# Shaping a minibinder against a nicotinamide-nucleotide amidase

The target was a nicotinamide-nucleotide amidase from Planctomycetaceae, or possibly one domain of it: MTEIERQLATVAQQVAEALQKRGMKLVLTESCTGGLVASTLTAIPGISQYFCGSAVTYRDETKASWLQVSRSDLANPKIGAVSPHVAEQMCQGALAQTPEADLAGSTTGHLGPNAPAEFDGVVFVGIALRSGTSVTVQRRTVSKQAPAGWTLRNYRRYEAAILVLQAVLKALA

The starting design was a 75-residue minibinder: VTFSDESLRRIEDEAAFVRDIIERRLARGLGVDRVDISADDKTPDEQDLMRERLADVARALGLDEIVVDFSSADQ

Folding the sequences together gives this model.
Amino acid sequence: MTEIERQLATVAQQVAEALQKRGMKLVLTESCTGGLVASTLTAIPGISQYFCGSAVTYRDETKASWLQVSRSDLANPKIGAVSPHVAEQMCQGALAQTPEADLAGSTTGHLGPNAPAEFDGVVFVGIALRSGTSVTVQRRTVSKQAPAGWTLRNYRRYEAAILVLQAVLKALA
Amino acid sequence: VTFSDESLRRIEDEAAFVRDIIERRLARGLGVDRVDISADDKTPDEQDLMRERLADVARALGLDEIVVDFSSADQ
């Protein structure tokens, strides 16, 4: 198991413990991570008590139709699918579709490698609490290089998954 | 403290995005009293500038005080 795989497994375990301690239920929605966050959580015994599921809304149309993300925002060249606006709407859509969930986490990003340098590796992470008055919008930049044995794109998928779970963990503190 | 033109633009652009998100939440009848944004891409001086800009946003939108949290990825 590589270092980043251990890191992801560690933060996922911390999230599971925090959910149990708070008695809270989590729903996810993922884009660039492709279900990796959900897959990591479901490896933890007993997680079905605290984890509701994940909507992998990889395309603009699934963001719009599954989570009611604004079609005009998705089509707006100043906003687009990789934006703080869409990360927030993904959280709200996931909560709306999952009445039992107490919080949602979202991620949407450009994992490259073919993006312009200013956008390459940009990931937005959203967190929403059902009764919360906080806005969590985190613009993160993932690594520019991957360790031997990794494609840059796949390494960045793992980095984005860690970022989502770290944000969830902070929200549970 | 002086900021480069690029640093100032970057912070002002991010504050404008946050303002738009807040406005959309208010239009839906949702409250806002806290914003959690990335620390990793900001110096401490840039964080202070961001706090100032978001305080201006709160005042312009008729909100009380908005608490701004800066979160590092590993915190």

The site centered on the target's strand from Ser134 to Arg140, which paired with the binder's first strand. On one side, the binder's first helix lay against target residues Pro84, His85 and Glu88. On the other, its second strand and tail approached the target helix carrying Gln166 and Lys170.

All structures and outcomes here came from computational prediction, and none was measured. Each candidate was made from, and compared with, the best design so far, and every substitution was in the binder.

## 1. Ile21, Asp40 and Leu61

Changing Ile21 to Trp, Asp40 to Leu and Leu61 to Asp greatly reduced predicted binding. No reliable complex emerged. Ile21 had nestled against the target's Pro84, His85 and Val137, where tryptophan may be too large. Leucine could not keep Asp40's salt bridge to target Arg140, and a charge at helical position 61, which had no steady target contact, may have disturbed the fold.

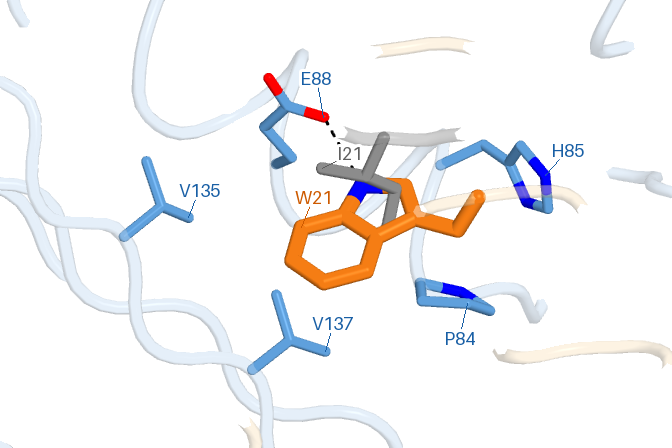
Ile21 to Trp near target Pro84, His85 and Val137, with the old side chain gray, the new one orange and target residues blue. Throughout, dashed lines are the polar contacts of just the one model drawn; only those that persist from model to model count as bonds in the text.

## 2. Ser38 and Ser72

With Ser38 to Arg and Ser72 to Val, the candidate ranked far lower. Its placement on the target became uncertain. Ser38, on the first strand, had hydrogen-bonded to the target's Arg140 and Arg139 backbone, so arginine plausibly brought crowding and charge repulsion. Ser72 had only grazed Arg140.

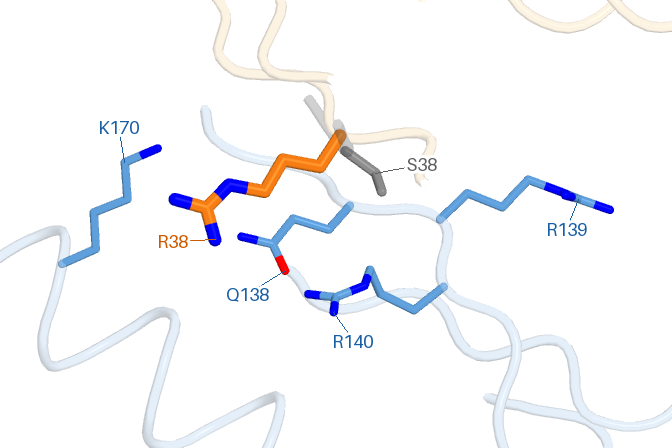
Ser38 to Arg beside target Gln138, Arg139 and Arg140.

## 3. Val32 and Ile37

Val32 to Gly with Ile37 to Gln was strongly disfavored by the calculation. The model found no dependable binding arrangement. Glycine removed the loop side chain that had covered target Val135. Ile37 had hardly met the target, so its hydrophobic bulk may have served the binder's own core.

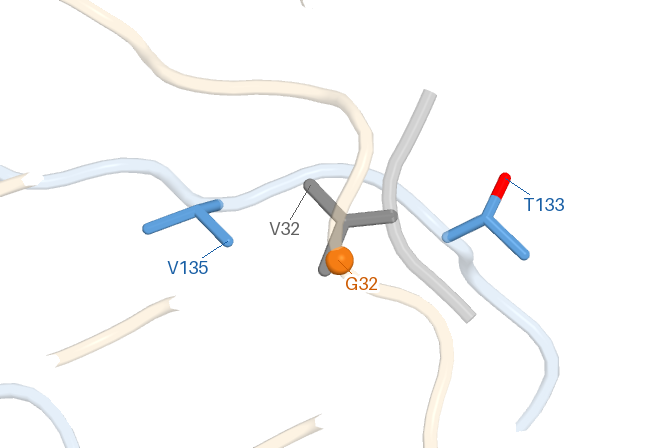
Val32 to Gly near target Thr133 and Val135, with the variant overlaid on the earlier design's pose.

## 4. Arg28, Ala39 and Gln75

After Arg28 to Lys, Ala39 to Leu and Gln75 to Thr, predicted binding was essentially unchanged. All three positions were peripheral. Positions 28 and 75 lost faint contacts with target Gln92 and Lys170, respectively, while Leu39 merely brushed Arg140, as alanine had. The substitutions were not kept.

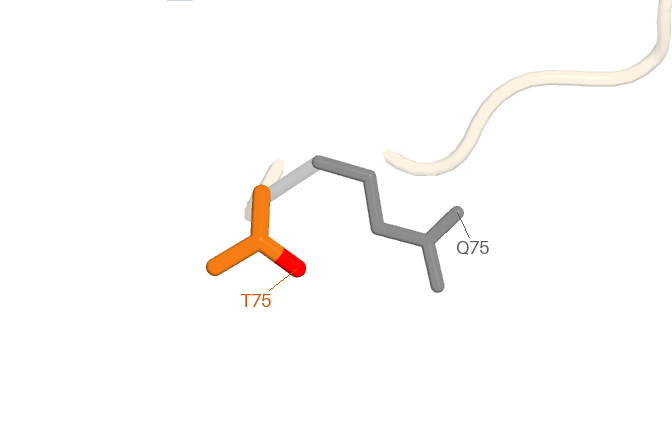
Gln75 to Thr, with no target residue near enough to draw.

## 5. Arg24, Arg34 and Ser38

The candidate carrying Arg24 to Asn, Arg34 to Leu and Ser38 to Asp ranked lower. Asn24 gave up the helix's salt bridge to target Asp73, while Leu34 preserved the strand pairing. Asp38 formed a salt bridge with target Arg140 but lost serine's hydrogen bond to the Arg139 backbone. The new charge pair apparently did not offset the losses.

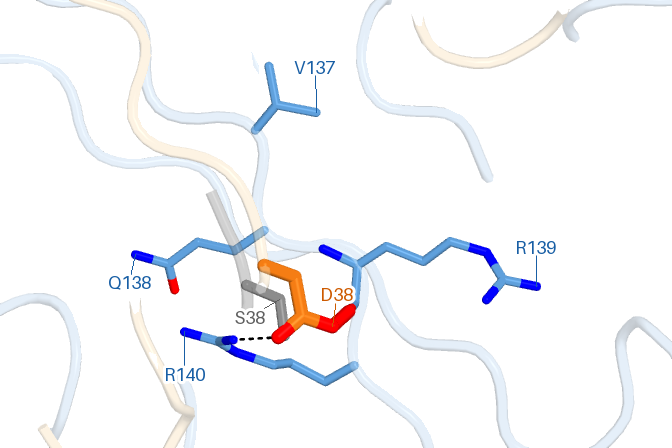
Ser38 to Asp alongside target Val137, Arg139 and Arg140.

## 6. Gly31 and Asp33

Gly31 to Ser together with Asp33 to Thr improved predicted binding. In the loop before the first strand, Thr33 kept aspartate's hydrogen bonds to target Thr133 and also rested against it, probably helped by threonine's methyl group. Ser31 made only light contact, and the binder's Arg25 gained a hydrogen bond to the target's Ser134 backbone. Both substitutions were carried forward.

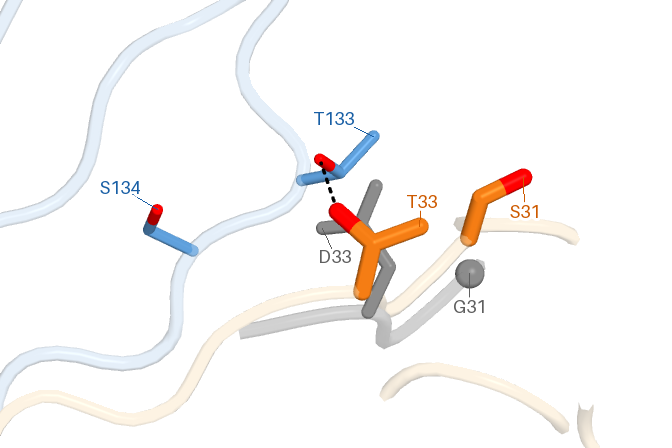
Asp33 to Thr and Gly31 to Ser near target Thr133 and Ser134.

## 7. Phe17, Ile37 and Gln75

Predicted binding was stronger with Phe17 to Leu, Ile37 to Leu and Gln75 to Ile. Positions 17 and 37 kept their contacts. Where glutamine had found no steady partner, Ile75 settled against the target's Glu159, Ile162 and Leu163, and the backbone of binder Asp74 hydrogen-bonded to target Gln7 and Gln166. A hydrophobic anchor for the tail is a plausible, though not isolated, explanation. This became the best design so far.

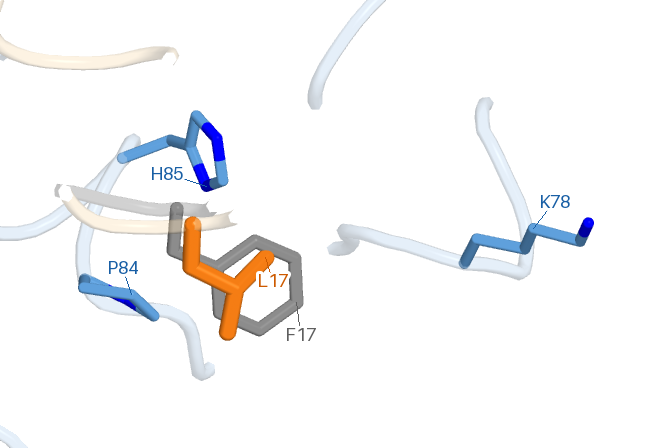
Phe17 to Leu near target Lys78, Pro84 and His85.

## 8. Arg34 and Asp40

Arg34 to Tyr with Asp40 to Tyr was predicted to impair binding severely. Tyr34 lost a backbone hydrogen bond to target Thr133, and Tyr40 leaned on Arg140 without the former salt bridge. Binder Asp36 and Ser38 also lost bonds to the target's backbone, suggesting that the strand pairing had loosened.

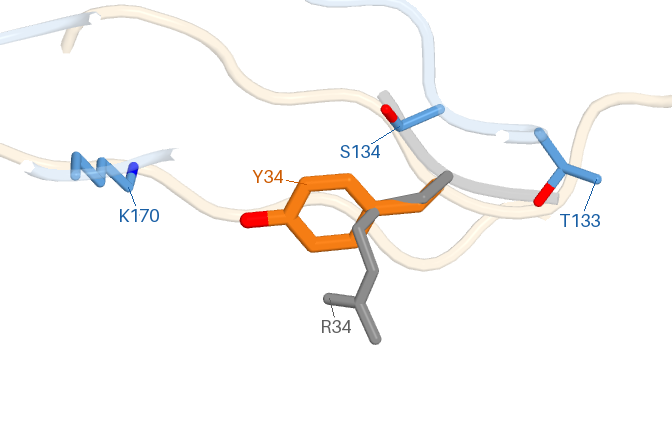
Arg34 to Tyr near target Thr133, Ser134 and Lys170.

## 9. Ser38 and Ser71

The calculation heavily disfavored Ser38 to Asp combined with Ser71 to Leu. Asp38 again traded serine's hydrogen bonds for a salt bridge with target Arg140. On the second strand, Leu71 still touched target Lys170 but no longer hydrogen-bonded to it or to Arg140. Small hydroxyl side chains seem to suit this polar patch.

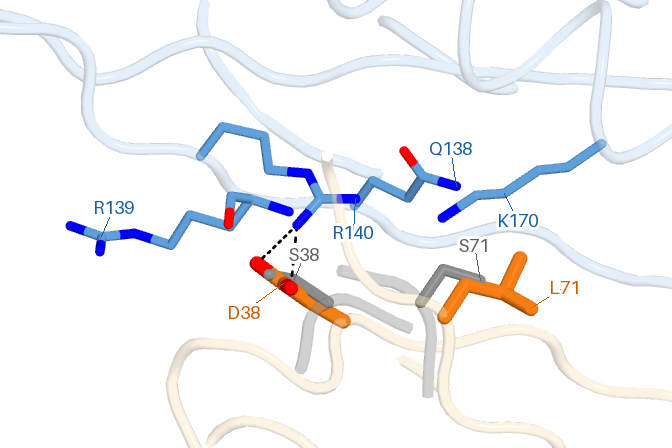
Ser38 to Asp and Ser71 to Leu among target Gln138, Arg139, Arg140 and Lys170.

## 10. Leu17, Arg25 and Ala73

Leu17 to Phe, Arg25 to Phe and Ala73 to Gln made predicted binding much weaker. Phe25 stayed against target Val135 but lost arginine's salt bridge to Glu88 and hydrogen bond to the Ser134 backbone. Phe17 and Gln73 reached further, to target Val137 and Leu163 respectively, so touching more residues was not enough.

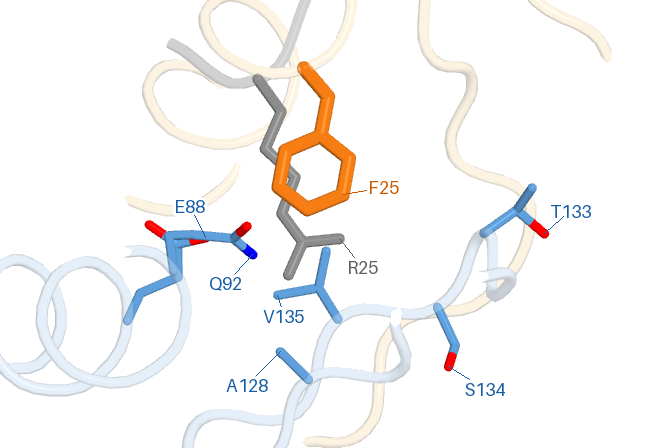
Arg25 to Phe near target Glu88, Ser134 and Val135.

## 11. Arg25 and Ala73

Replacing Arg25 with His and Ala73 with Asp ranked the candidate much lower. The shorter His25 offered target Glu88 a hydrogen bond in place of a salt bridge. The binder's new Asp73 scarcely reached target Arg140, despite their opposite charges, and binder Ser71 lost its backbone bond to that arginine. Either change could have been responsible.

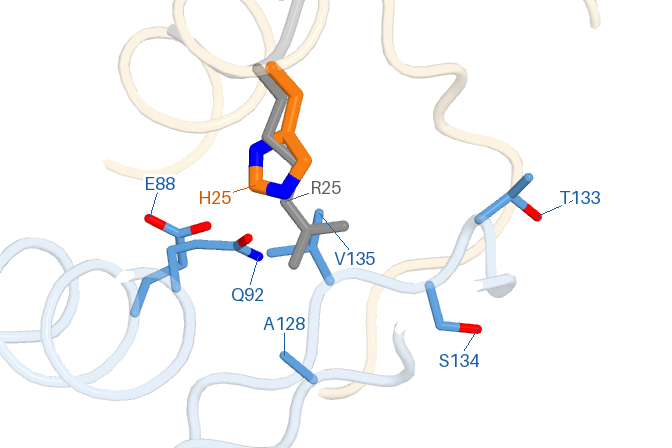
Arg25 to His beside target Glu88, Ser134 and Val135.

## 12. Leu17 and Asp36

Leu17 to Glu with Asp36 to Glu was favored by the calculation. Glu17 lay against target Pro84 and His85, as leucine had. Glu36 kept the backbone pairing with Val135 and Val137 but lost aspartate's bonds to Gln138 and Lys170. Meanwhile, binder Ser71 exchanged its hydrogen bond to Lys170 for bonds to Gln138 and Arg140. That rearrangement may have helped, though the contacts do not clearly explain the gain. Both substitutions were retained.

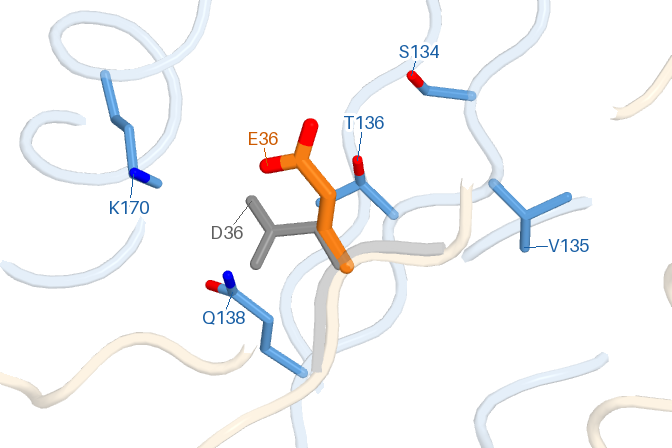
Asp36 to Glu near target Thr136, Gln138 and Lys170.

## 13. Glu17 and Leu37

Predicted binding fell sharply with Glu17 to Trp and Leu37 to Phe. Trp17 added contact with target Phe124, while Phe37 remained marginal to the interface. Binder Ile21 lost contact with target Val137, and Arg25 its bond to the Ser134 backbone, suggesting that the larger rings displaced the helix.

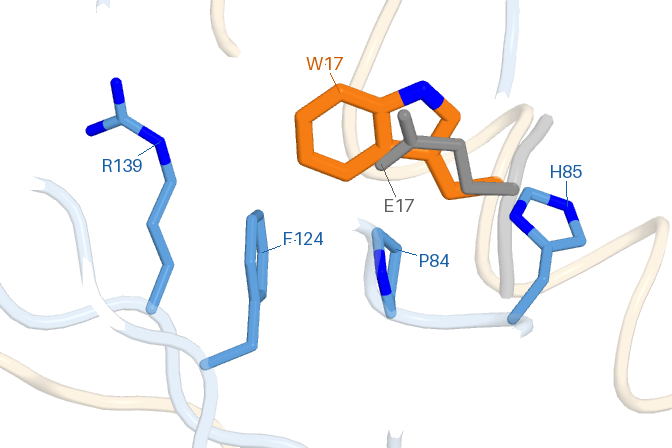
Glu17 to Trp near target Pro84, His85 and Phe124.

## 14. Val32 and Leu37

The candidate with Val32 to Ala and Leu37 to Gly ranked far lower. It could not be placed on the target with confidence. Alanine offered target Val135 less hydrophobic surface, and glycine probably destabilized the pairing strand. As in candidate 3, these positions changed together, so their effects could not be separated.

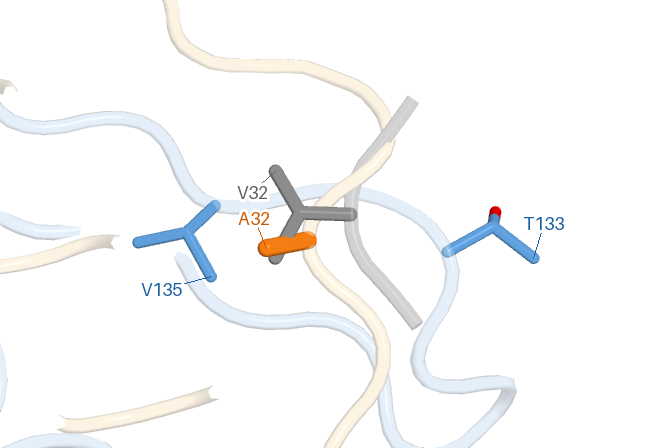
Val32 to Ala near target Thr133 and Val135.

## 15. Ile21, Val35 and Glu36

Ile21 to Val, Val35 to Phe and Glu36 to Asp were together predicted to impair binding greatly. The shorter Val21 no longer reached target Val135 and Val137, which Phe35 now contacted instead. Asp36 regained its bonds to target Gln138 and Lys170. Since earlier designs had tolerated Asp36, the altered hydrophobic fit was the likelier cause.

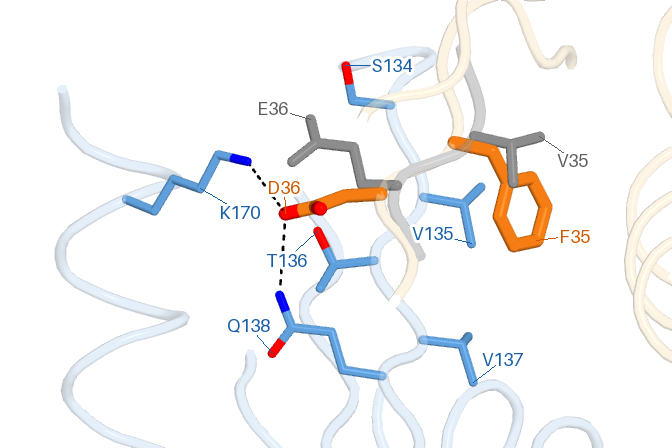
Glu36 to Asp and Val35 to Phe near target Val135, Val137, Gln138 and Lys170.

## 16. Ile21 and Arg25

With Ile21 to Glu and Arg25 to Leu, predicted binding was far weaker. No well-defined complex was obtained. Glutamate would put a charge against the target's Val135 and Val137 and close to the like-charged Glu88, while leucine could not supply Arg25's polar bonds.

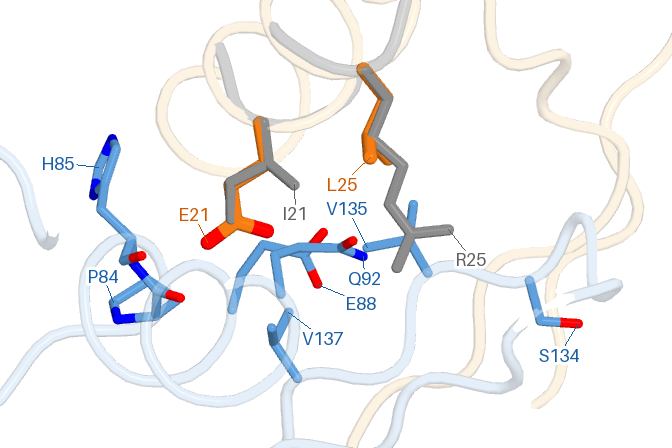
Ile21 to Glu and Arg25 to Leu near target Glu88, Val135 and Val137, with the variant overlaid on the earlier design's pose.

## 17. Arg25, Glu36 and Ile75

Arg25 to Leu, Glu36 to Asp and Ile75 to Leu left predicted binding about the same. Leu25 lost the salt bridge but rested against target Glu88 and Gln92, Asp36 recovered its bonds to Gln138 and Lys170, and Leu75 kept isoleucine's contacts. Arg25 was thus replaceable in this combination, which points toward Glu21 as the main problem in candidate 16. The substitutions were not adopted.

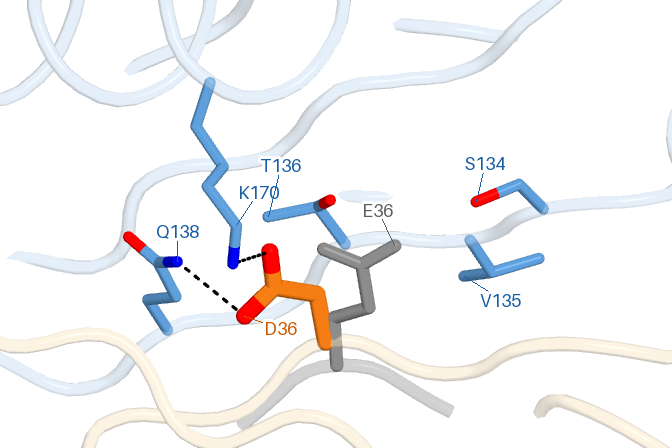
Glu36 to Asp near target Thr136, Gln138 and Lys170.

## What this target wants from a binder

The best design overall was candidate 12: VTFSDESLRRIEDEAAEVRDIIERRLARGLSVTRVELSADDKTPDEQDLMRERLADVARALGLDEIVVDFSSADI

It carried Glu17, Ser31, Thr33, Glu36, Leu37 and Ile75, ranked far higher than the start and had a confidently predicted interface.

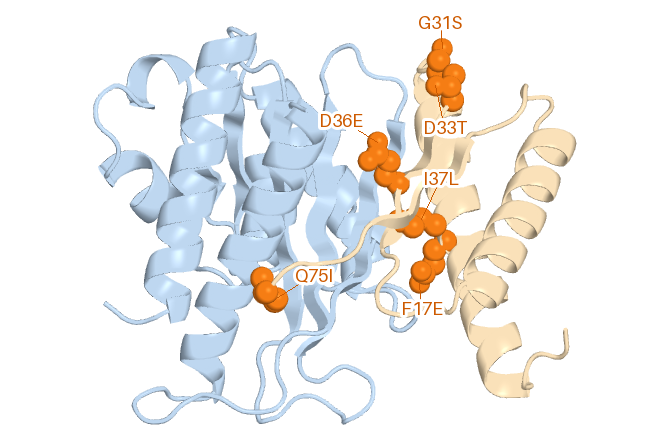
The final complex, with the target pale blue, the binder pale orange and side chains that differ from the start as orange spheres.

Because substitutions came in groups, preferences at single positions remain inferences. The predictions favor a binder whose residues 33 to 38 run along the target's Thr133 to Arg139, with threonine at 33 and either acidic residue at 36. They favor Ser38, Asp40 and Ser71 around target Arg140, and a small Ala73 nearby.

Medium-sized aliphatic side chains are preferred at the hydrophobic positions: Ile21 against target Pro84, Val135 and Val137, Val32 against Val135, isoleucine or leucine at 37, and either at 75 against target Ile162 and Leu163. On the binder's helix, the favored design sets Glu17 and Asp20 by target His85, Arg24 by Asp73 and Arg25 by Glu88, although leucine can serve at 25.

The predictions argue against resizing or charging position 21, trimming 32 and 37, placing a charge at 38, or adding aromatic bulk along the pairing strand. A new salt bridge was no guarantee of a higher rank, especially when it came at the cost of existing hydrogen bonds.